# Side-chain swaps in an antibody Fv against glutathione peroxidase

The target is a glutathione peroxidase from Pseudomonadota, or possibly one domain of it: MVGNRLGVRPDVNLFNHHFKDLSGANIYLERYRHQPLFIVNIATESRFLPQIKRMQQLHTQFNRHGLVVIAIPSNDFDEEPRDEAEIEAFLRENYPFSFIITQRYSVTGPEAHSLFREMLQEKGASILPRGSFNKYLFDRHGELAEHFPPETLPDDPMLIRCVNQQLGSL

The starting binder is an antibody Fv: VH: EVQLVESGAEVKKPGSSVKVSCKASGYTFTSYAIHWVRQAPGQGLEWMGGINPKKGTTYYAQKFQGRVTITADESTSTAYMELSSLRSEDTAVYYCARSEFPLLNKMDVWGQGTTVTVSS VL: QSALTQPASVSGSLGQSVTISCTGTSSDNRWDDVFSWYQQHPGKAPNLMIYETKRASGVSNRFSGSKSGNTASLTISGLQAEDEADYYCSSYADPDSVVFGGGTKLTVL

Here is the predicted structure of the unmutated complex.
């Protein structure tokens, strides 16, 4: 069996990881096999918070085609003092959402969530977030396909093209 | 009860400076940004800038860069706006307003306004 | 010039509805996608009426906000005499800056 280009295995195995959502329910990423995932580390005191509106638009447009949007609150950049209940209340009041938001996790350093530690090991330190609103697009096989910095809006034409590529629409 | 109370009216000469205070009460001062918005007679609202009192971070409209200084004193729950090199077109009512971080354009409580008149 | 365009004035009769528009003037300014609305009576400070599509605390349900593209709309139904005021929209000019529209004078006939 000839693998894809050069027989390379996925660098990051997305399906080995899980989160808890804001209510404490388990989110096992293995449930999203064959779906691209758009993962963003967020913070409710970030200057980039208005991007939640565009993340919701991305979810609304592409979720029925298979895209999964997941937001991960983190205080690693001193911008998320709110607990899980406070995050939910604040966002429901100001930026209604229907995509997945996890509990707070560390995304850098020795206490980082297992997904970010695996990304560090496979891709090096430059892949880790250095601020809130870094975006990580994973393909249908669980491999990291693209990384976008905080300044790239979720509706950026380049980002949208990458999402369509992962959905296999062409 | 949440309130923002501003200092009294001022009459100034061209070329001088004015410093307006905004004393906050009834809420956690460090949880809200304080904004300064002015309104010349018969004109609309013009945002000048604001401050995050917890971190000391300031925001300035480009038009006012170099002339406006916004500060906050956490111990007195008071914000200040100083506008220098005053001109006749700076005659206006100066409002302070608060917004919950980071919702800069959700200004839910306003001061009563401070009239600043610049005349020779 | 202002990044947000409002009509200078609108009018409506008692009991009717009126809509005030607010349009971002730059297609490249995607930060003007978050709107708020303020009412200002003569000699008074502005009051927050609408943030996005939600009414501020204590605001009558006669006031509603909506948005289509880069245009936000404030609709006031069942016009009353006290609705006669100036109305301002606001949005971000960039992540760190706020801008107001030029304002709309509402006259109740």
């Amino acid at each position: 069996m000839v693998g894809n280009r050069l027989g390379v295995r996925p660098d990051v195995n997305l399906f080995n990881h899980h989160f808890k959502d804001l209510s404490g329910a388990n989110i096992y990423l293995e449930r999203y096999r064959h779906q691209p995932l758009f993962i963003v580390n967020i913070a409710t005191e970030s200057r980039f918070l208005p991007q939640i509106k565009r993340m919701q638009q991305l979810h609304t447009q592409f979720n029925r085609h298979g895209l999964v949007v997941i937001a991960i609150p983190s205080n690693d950049f001193d911008e998320e003092p709110r607990d899980e209940a406070e995050i939910e209340a604040f966002l429901r009041e100001n930026y209604p959402f229907s995509f997945i938001i996890t509990q707070r996790y560390s995304v850098t350093g020795p206490e980082a969530h297992s997904l970010f530690r695996e990304m560090l090991q496979e891709k090096g330190a430059s892949i880790l977030p250095r601020g809130s609103f870094n975006k990580y697009l994973f393909d249908r096989h669980g491999e990291l396909a693209e990384h976008f910095p905080p300044e790239t809006l979720p509706d950026d034409p380049m980002l949208i093209r990458c999402v369509n590529q992962q959905l296999g629409s062409l | 009860e949440v309130q923002l109370v501003e200092s009294g009216a001022e009459v100034k000469k061209p070329g001088s400076s004015v410093k307006v205070s905004c004393k906050a009460s009834g809420y956690t001062f460090t949880s809200y940004a304080i904004h300064w918005v002015r309104q010349a007679p018969g004109q609309g609202l013009e945002w000048m800038g604001g401050i995050n009192p917890k971190k000391g971070t300031t925001y300035y409209a480009q038009k006012f860069q170099g002339r406006v200084t916004i500060t906050a004193d956490e111990s007195t729950s008071t914000a200040y706006m100083e506008l220098s090199s005053l001109r006749s077109e700076d005659t206006a009512v100066y409002y302070c307003a608060r917004s919950e971080f980071p919702l800069l354009n959700k200004m839910d409580v306003w001061g009563q306004g401070t009239t600043v008149t610049v005349s020779s | 010039q202002s990044a947000l365009t409002q009509p200078a004035s609108v009018s409506g009769s008692l009991g009717q509805s009126v809509t005030i528009s607010c349009t971002g003037t730059s297609s490249d300014n995607r930060w003007d996608d978050v709107f708020s609305w303020y009412q200002q009576h003569p000699g008074k400070a502005p009051n927050l009426m609408i943030y996005e599509t939600k009414r501020a605390s204590g605001v009558s349900n006669r006031f509603s906000g909506s948005k289509s593209g880069n245009t936000a709309s404030l609709t006031i139904s069942g016009l009353q005499a006290e609705d006669e005021a100036d109305y301002y929209c606001s949005s971000y000019a960039d992540p760190d800056s706020v801008v107001f529209g030029g304002g709309t004078k509402l006259t109740v006939l």

The site combines helices and loops. Target Phe48, Leu49, Pro50, Phe90, Tyr95 and Leu153 offer nonpolar surface, among charged residues such as Glu45, Arg47, Lys53, Arg54, Arg82 and Glu93. Binder residues are always labelled heavy or light, and numbering runs sequentially along each chain.

All structures and binding effects described here are computed predictions, not experimental measurements. Each mutant is built from and compared with the current lead, the best design so far.

## Light Arg30→Gly, Trp31→Phe and Asp96→Ile

In CDR-L1, light Arg30 pairs with target Asp155, touches Leu153 and hydrogen-bonds through its backbone to Arg54, while light Trp31 rests against target Phe48 and Leu153. Light Asp96, in CDR-L3, forms a salt bridge with target Arg47.

The mutant ranks worse, so the starting design remains the lead. Light Phe31 finds target Phe48 and Pro50, but light Gly30 only grazes the surface and light Ile96 has no lasting partner. The lost salt bridges are a plausible cause, though the swaps cannot be judged separately.

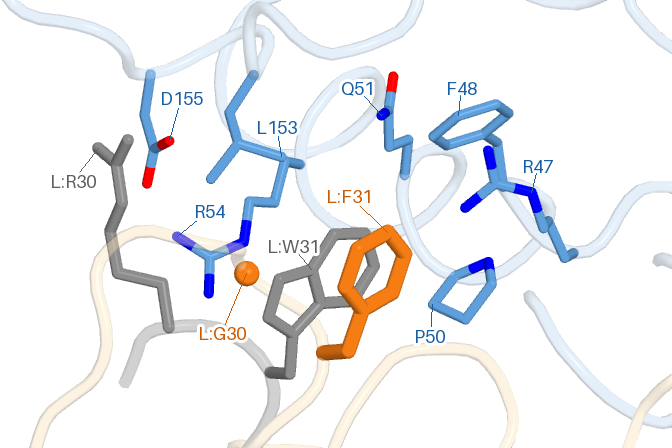
Light Trp31→Phe and Arg30→Gly, with old side chains in gray, new ones in orange and target residues, including Phe48, Arg54, Leu153 and Asp155, in blue. Only one of the repeated predictions is pictured each time, with dashes for its possible hydrogen bonds; a bond that most other predictions lack is treated as absent in the text.

## Heavy Ala33→Tyr and Phe101→Leu, light Asp32→Tyr

Heavy Phe101, in CDR-H3, lies against target Glu45. Neither heavy Ala33 in CDR-H1 nor light Asp32 in CDR-L1 makes a steady contact.

The calculation strongly favors this mutant, and all three swaps are carried forward. The backbone of heavy Leu101 hydrogen-bonds to target Arg82, and light Tyr32 covers target Pro50. Heavy Tyr33 stays out of contact, and light Arg30 leaves target Leu153. Aromatic rings pack well against proline, which may explain part of the shared gain.

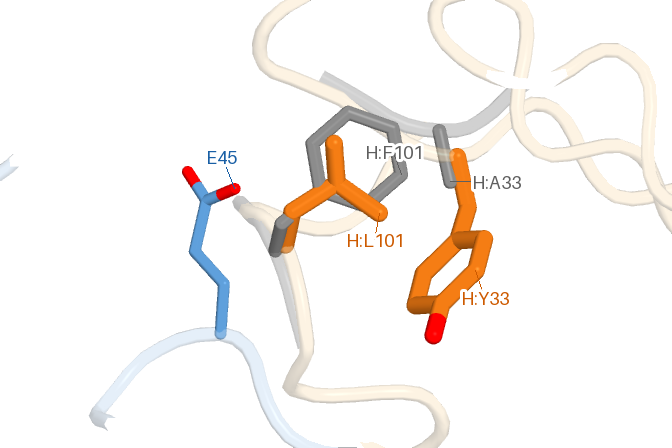
Heavy Phe101→Leu and Ala33→Tyr, shown with target Glu45.

## Heavy Pro102→Leu, light Tyr51→Gln and Asp96→Ala

Heavy Pro102, in CDR-H3, nestles among target Thr44, Glu45, Ser46, Leu49 and Phe90. Light Tyr51, a framework residue, touches target Asn94 and hydrogen-bonds to Tyr95. Light Asp96 pairs with target Arg47.

Together the swaps are predicted to impair binding severely, and they are dropped. No reliable bound arrangement emerges, so new contacts cannot be read. Crowding at heavy 102 and the removal of polar partners are both possible causes.

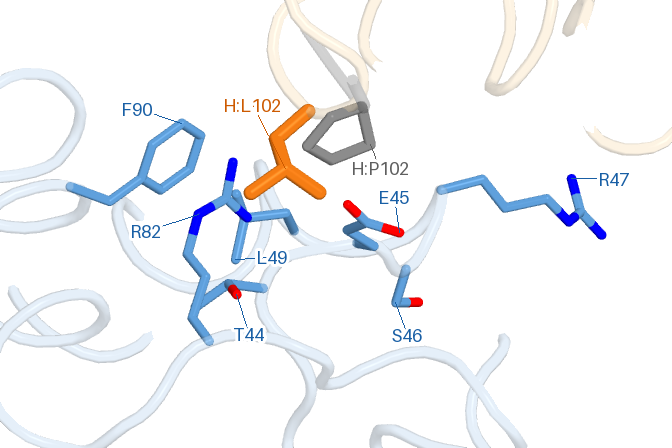
Heavy Pro102→Leu, with the mutant laid onto the earlier design's pose, among target Thr44, Glu45, Ser46, Leu49 and Phe90.

## Light Asp33→Asn

Light Asp33, in CDR-L1, forms salt bridges with target Lys53 and Arg54, and its backbone hydrogen-bonds to that lysine.

This mutant ranks worse than the current lead. Light Asn33 keeps the backbone bond but loses the salt bridges. Because asparagine is close to aspartate in size and shape, the negative charge is probably what suits this basic patch.

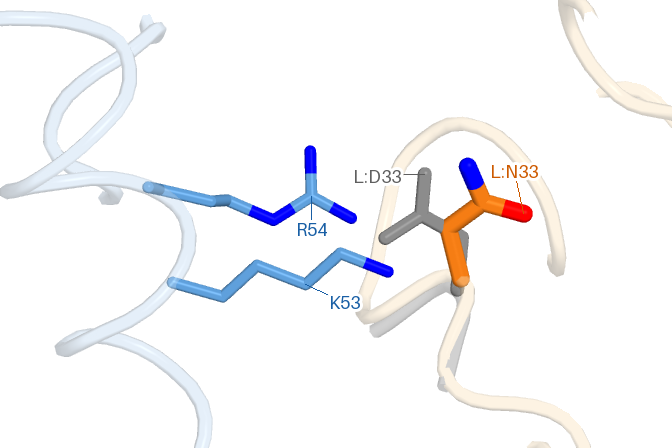
Light Asp33→Asn beside target Lys53 and Arg54.

## Light Tyr32→Asn

Light Tyr32 lies against target Pro50, and this swap trades its ring for a small amide.

The calculation disfavors the change, so tyrosine stays. Light Asn32 makes no steady contact, and light Asp33 loses its salt bridge to target Lys53, although light Arg30 regains target Leu153. The ring may both supply packing and help position its acidic neighbour.

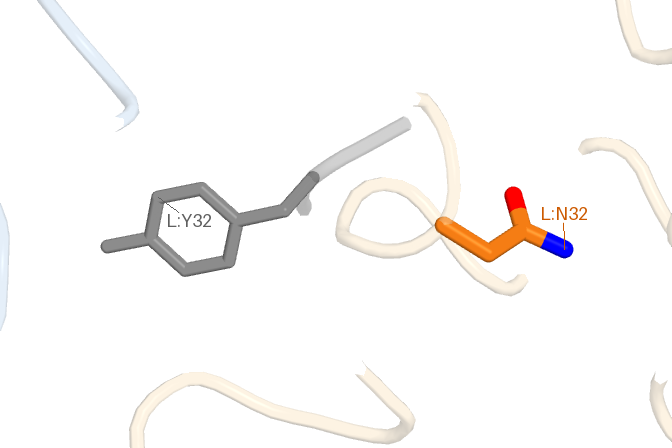
Light Tyr32→Asn, with the old binder laid onto the new pose and no target residue close enough to draw.

## Heavy Pro102→Tyr, light Trp31→Val and Pro95→Asp

Heavy Pro102 sits against the target's Thr44–Ser46 loop, Leu49 and Phe90. Light Trp31 now touches target Glu151 and Leu153, with a backbone hydrogen bond to Arg54. Light Pro95, in CDR-L3, meets target Phe48.

The combination ranks far worse and is set aside. The binder cannot be placed with confidence. Tyrosine may be too bulky at heavy 102, but the light swaps also remove nonpolar surface and could be responsible.

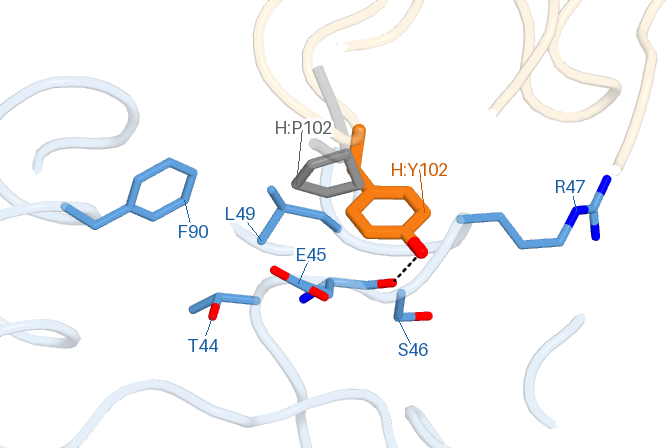
Heavy Pro102→Tyr with target Thr44, Glu45, Ser46, Leu49 and Phe90.

## Light Trp31→Phe

Light Trp31, with its side chain on target Glu151 and Leu153 and its backbone bonded to Arg54, is now changed alone.

The swap is predicted to impair binding, and the current lead stands. Light Phe31 merely brushes target Arg54, and light Tyr32 comes off target Pro50, while light Arg30 picks up target Leu153. In this background, the smaller ring seems to seat CDR-L1 less well.

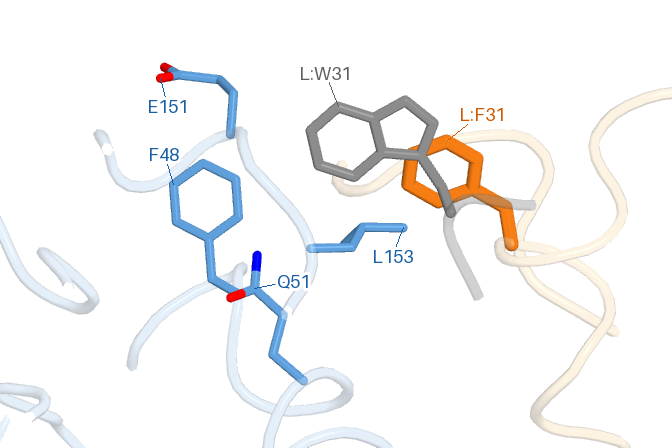
Light Trp31→Phe near target Phe48, Gln51, Glu151 and Leu153.

## Light Asp96→Trp

Light Asp96 lies against target Arg47 and forms a salt bridge with it.

Tryptophan here is strongly disfavored by the calculation and is not kept. No dependable complex is predicted. The swap removes a complementary charge and adds considerable bulk, and either could matter. The earlier mutants carrying isoleucine or alanine here also fit a preference for the acid.

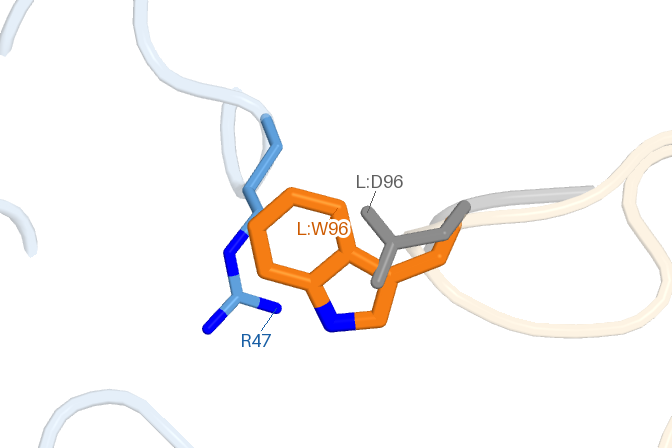
Light Asp96→Trp beside target Arg47.

## Heavy Leu101→Gly and Pro102→Gly, light Trp31→Phe

Heavy Leu101 bonds through its backbone to target Arg82, and heavy Pro102 contacts target Thr44–Ser46, Leu49 and Phe90. Light Trp31 engages target Arg54, Glu151 and Leu153.

This mutant ranks better and becomes the current lead. Heavy Gly101 retains the backbone bond, heavy Gly102 only skims the target, and light Phe31 takes over target Pro50 from light Tyr32. Light Asp96 loses its packing against target Arg47.

These contacts do not explain the gain. Since light Trp31→Phe alone is disfavored, the CDR-H3 swaps probably contribute, perhaps by letting the loop settle differently.

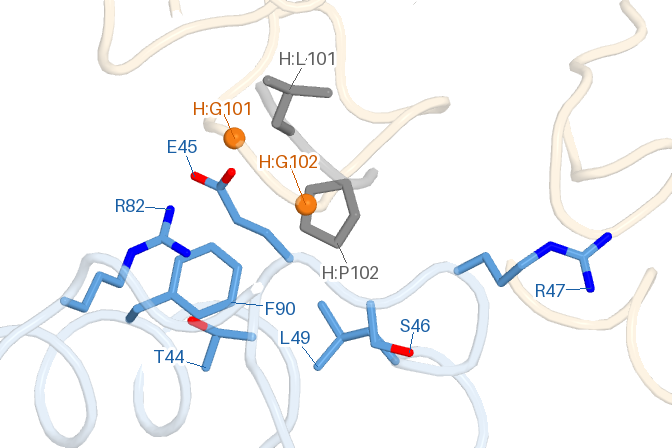
Heavy Pro102→Gly and Leu101→Gly with target Thr44, Glu45, Leu49, Arg82 and Phe90.

## Light Tyr51→Leu

In the current lead, the framework residue light Tyr51 rests against target Asn94.

With leucine the design ranks far worse, so tyrosine is retained. The mutant has no trustworthy docked position. Leucine is hydrophobic but lacks tyrosine's reach, flat ring and hydroxyl, which suggests that nonpolar character alone is insufficient here.

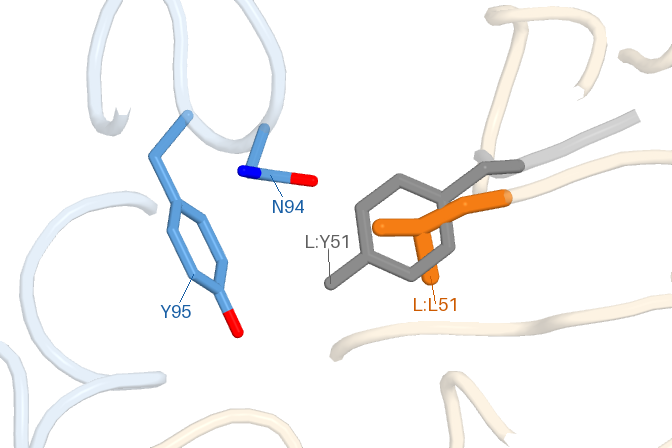
Light Tyr51→Leu beside target Asn94 and Tyr95.

## Heavy Lys106→Leu

Heavy Lys106, in CDR-H3, forms a salt bridge with target Glu93 and a hydrogen bond with Asn94.

The swap is predicted to impair binding greatly and is discarded. The binder's placement becomes too uncertain to interpret. Leucine can supply neither interaction, so this part of the target helix probably prefers a charged hydrogen-bond donor.

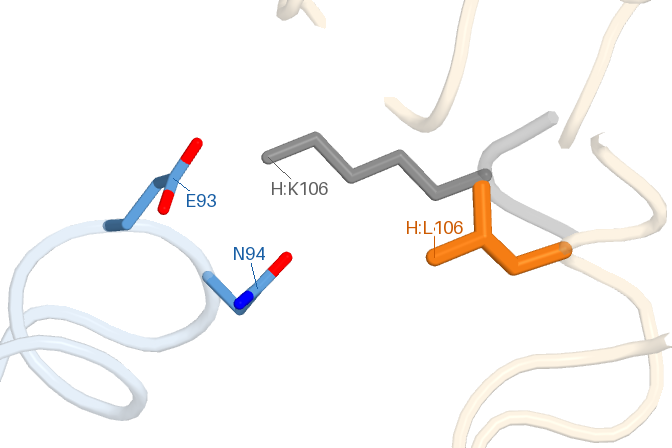
Heavy Lys106→Leu beside target Glu93 and Asn94.

## Heavy Gly101→Leu

Heavy Gly101 hydrogen-bonds through its backbone to target Arg82. This swap restores leucine while leaving heavy Gly102 in place.

The calculation favors the mutant, making it the current lead. Heavy Leu101 lies against target Glu45. In CDR-H2, heavy Lys54 gains a salt bridge to target Asp78 and a hydrogen bond to its backbone, while heavy Lys55 moves its hydrogen bond from the backbone of target Asp78 to that of Phe77. Light Lys54 loses contact with target Glu93, as does light Pro95 with target Arg47.

Added packing and a better seated CDR-H2 may account for the improvement. The earlier gain thus probably came despite glycine at heavy 101.

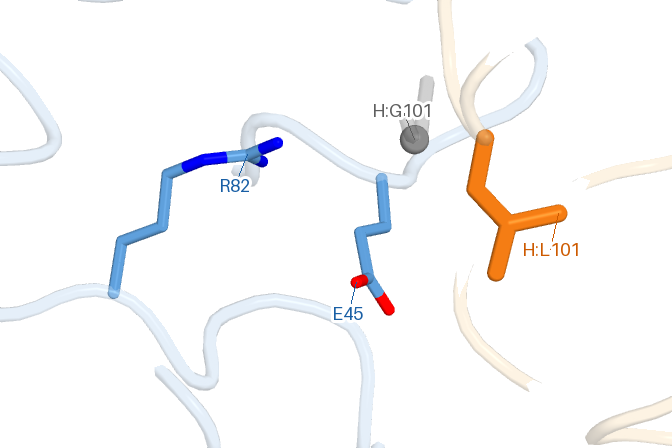
Heavy Gly101→Leu with target Glu45 and Arg82.

## Light Arg30→Asn

Light Arg30 now holds the target only through a backbone hydrogen bond to Arg54.

The ranking is essentially unchanged, and the current lead keeps arginine. Light Asn30 makes only glancing contact with target Arg54. The arginine side chain has no steady partner in this background, which may be why it is replaceable.

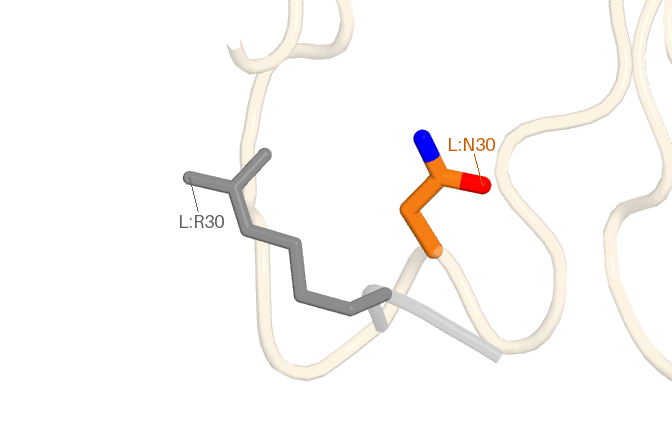
Light Arg30→Asn, with the old binder laid onto the new pose and no target residue near enough to show.

## Heavy Leu101→Val and Leu103→Pro, light Phe31→Trp

Heavy Leu101 touches target Glu45, and heavy Leu103, also in CDR-H3, spans target Phe90, Asn94 and Tyr95. Light Phe31 now rests on target Leu153.

Strongly disfavored by the calculation, this set is not carried forward. Heavy Val101 still meets target Glu45, but heavy Pro103 keeps only target Phe90, and light Trp31 scarcely reaches the surface. Heavy Lys54 and Lys55 lose bonds to target Glu45, Phe77 and Asp78. Proline may reduce packing and distort the loop, though its effect is not isolated.

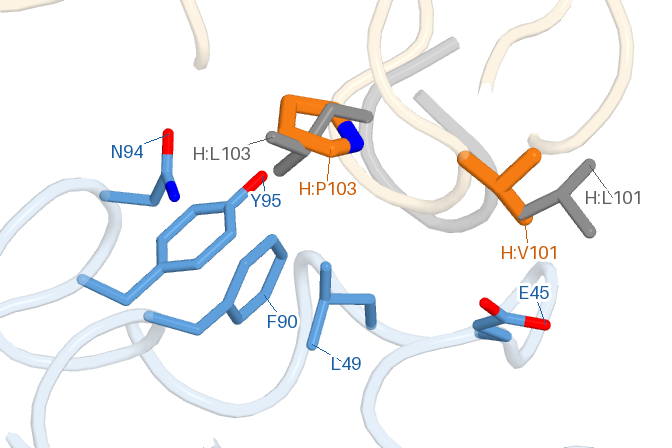
Heavy Leu103→Pro and Leu101→Val with target Glu45, Phe90, Asn94 and Tyr95.

## Heavy Leu103→Ile, light Tyr51→Phe and Tyr92→Trp

Heavy Leu103 contacts target Phe90, Asn94 and Tyr95, and light Tyr51 hydrogen-bonds to the last of these. Light Tyr92, in CDR-L3, lies on target Pro50.

The mutant ranks worse, leaving the current lead in place. Heavy Ile103 loses target Tyr95. Light Phe51 touches target Asn94 and Tyr95 but lacks the hydroxyl for the hydrogen bond, while light Trp92 covers target Arg47 as well as Pro50. A poorer fit around target Tyr95 may outweigh the added packing.

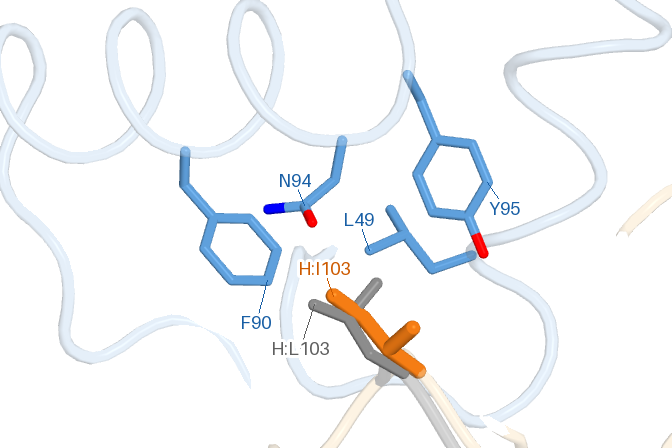
Heavy Leu103→Ile among target Leu49, Phe90, Asn94 and Tyr95.

## Light Thr53→Asn

Light Thr53, in CDR-L2, has no steady contact with the target.

Predicted binding stays about level, and the swap is not adopted. Light Asn53 likewise finds no partner, so exchanging these small polar residues probably leaves the interface undisturbed.

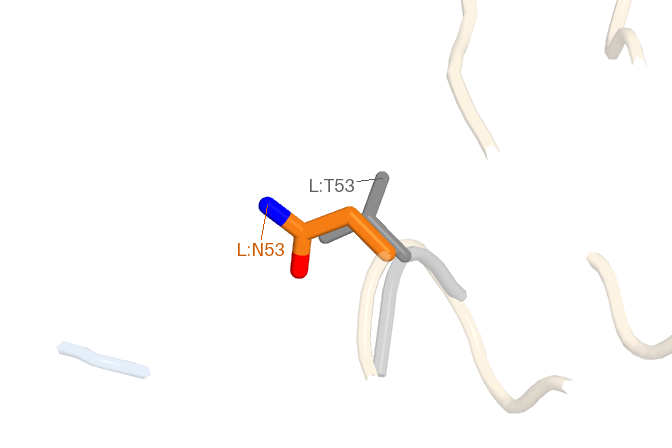
Light Thr53→Asn, with no target residue close enough to draw.

## Light Phe31→Thr, Asp33→Ser and Tyr51→Glu

Light Phe31 touches target Leu153, light Asp33 pairs with target Lys53 and Arg54, and light Tyr51 hydrogen-bonds to target Tyr95.

These swaps are predicted to impair binding sharply and are dropped. The binder shifts on the target, with light Thr31 and Ser33 making only faint contact and light Glu51 none that persists. The combined loss of aromatic surface and salt bridges is the likely cause.

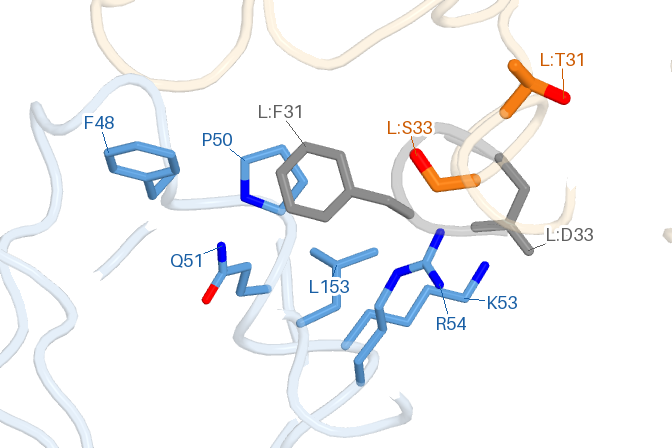
Light Asp33→Ser and Phe31→Thr with target Pro50, Lys53, Arg54 and Leu153.

## The resulting design

The best design overall ranks far better than the start and has a confidently predicted interface. It carries heavy Ala33→Tyr, Phe101→Leu and Pro102→Gly, with light Trp31→Phe and Asp32→Tyr.

Its sequence is: VH: EVQLVESGAEVKKPGSSVKVSCKASGYTFTSYYIHWVRQAPGQGLEWMGGINPKKGTTYYAQKFQGRVTITADESTSTAYMELSSLRSEDTAVYYCARSELGLLNKMDVWGQGTTVTVSS VL: QSALTQPASVSGSLGQSVTISCTGTSSDNRFYDVFSWYQQHPGKAPNLMIYETKRASGVSNRFSGSKSGNTASLTISGLQAEDEADYYCSSYADPDSVVFGGGTKLTVL

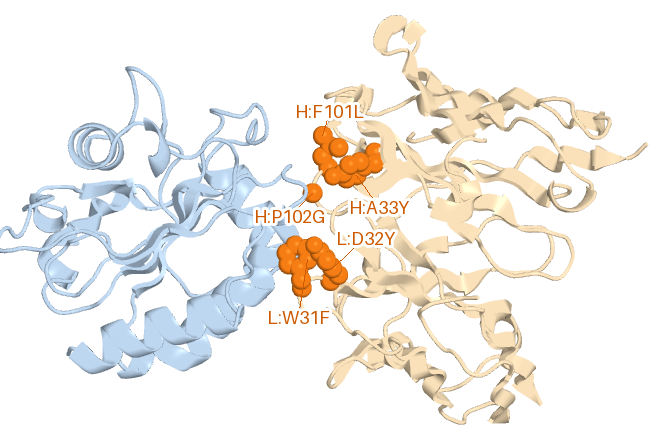
The whole final complex, with the target pale blue, the binder pale orange and side chains that differ from the start as orange spheres.

## What this target wants from a binder

The predictions favor complementary charges around a nonpolar patch. Single swaps support acids at light 33, facing target Lys53 and Arg54, and at light 96, facing target Arg47. They also support lysine at heavy 106, which in the final design keeps its hydrogen bond to target Asn94 but not its salt bridge. Heavy Glu100 pairs with target Arg82, and heavy Lys54 and Lys55 with target Glu45, Asp78 and Glu79, although none of these positions is varied.

For packing, the calculation prefers tyrosine at light 51, beside target Asn94 and Tyr95, and leucine over glycine at heavy 101. Tyrosine outranks asparagine at light 32, though its contact with target Pro50 does not persist. Heavy Leu103 and light Tyr92 cover nonpolar target surface, but their support comes only from combined swaps. Every lead has an aromatic residue at light 31, where the better ring may depend on the background.

Light 30 and light 53 tolerate asparagine. The predictions argue against neutralizing light Asp33, light Asp96 or heavy Lys106, and against removing the ring at light 51. With less certainty, they also discourage proline at heavy 103 and bulky side chains at heavy 102.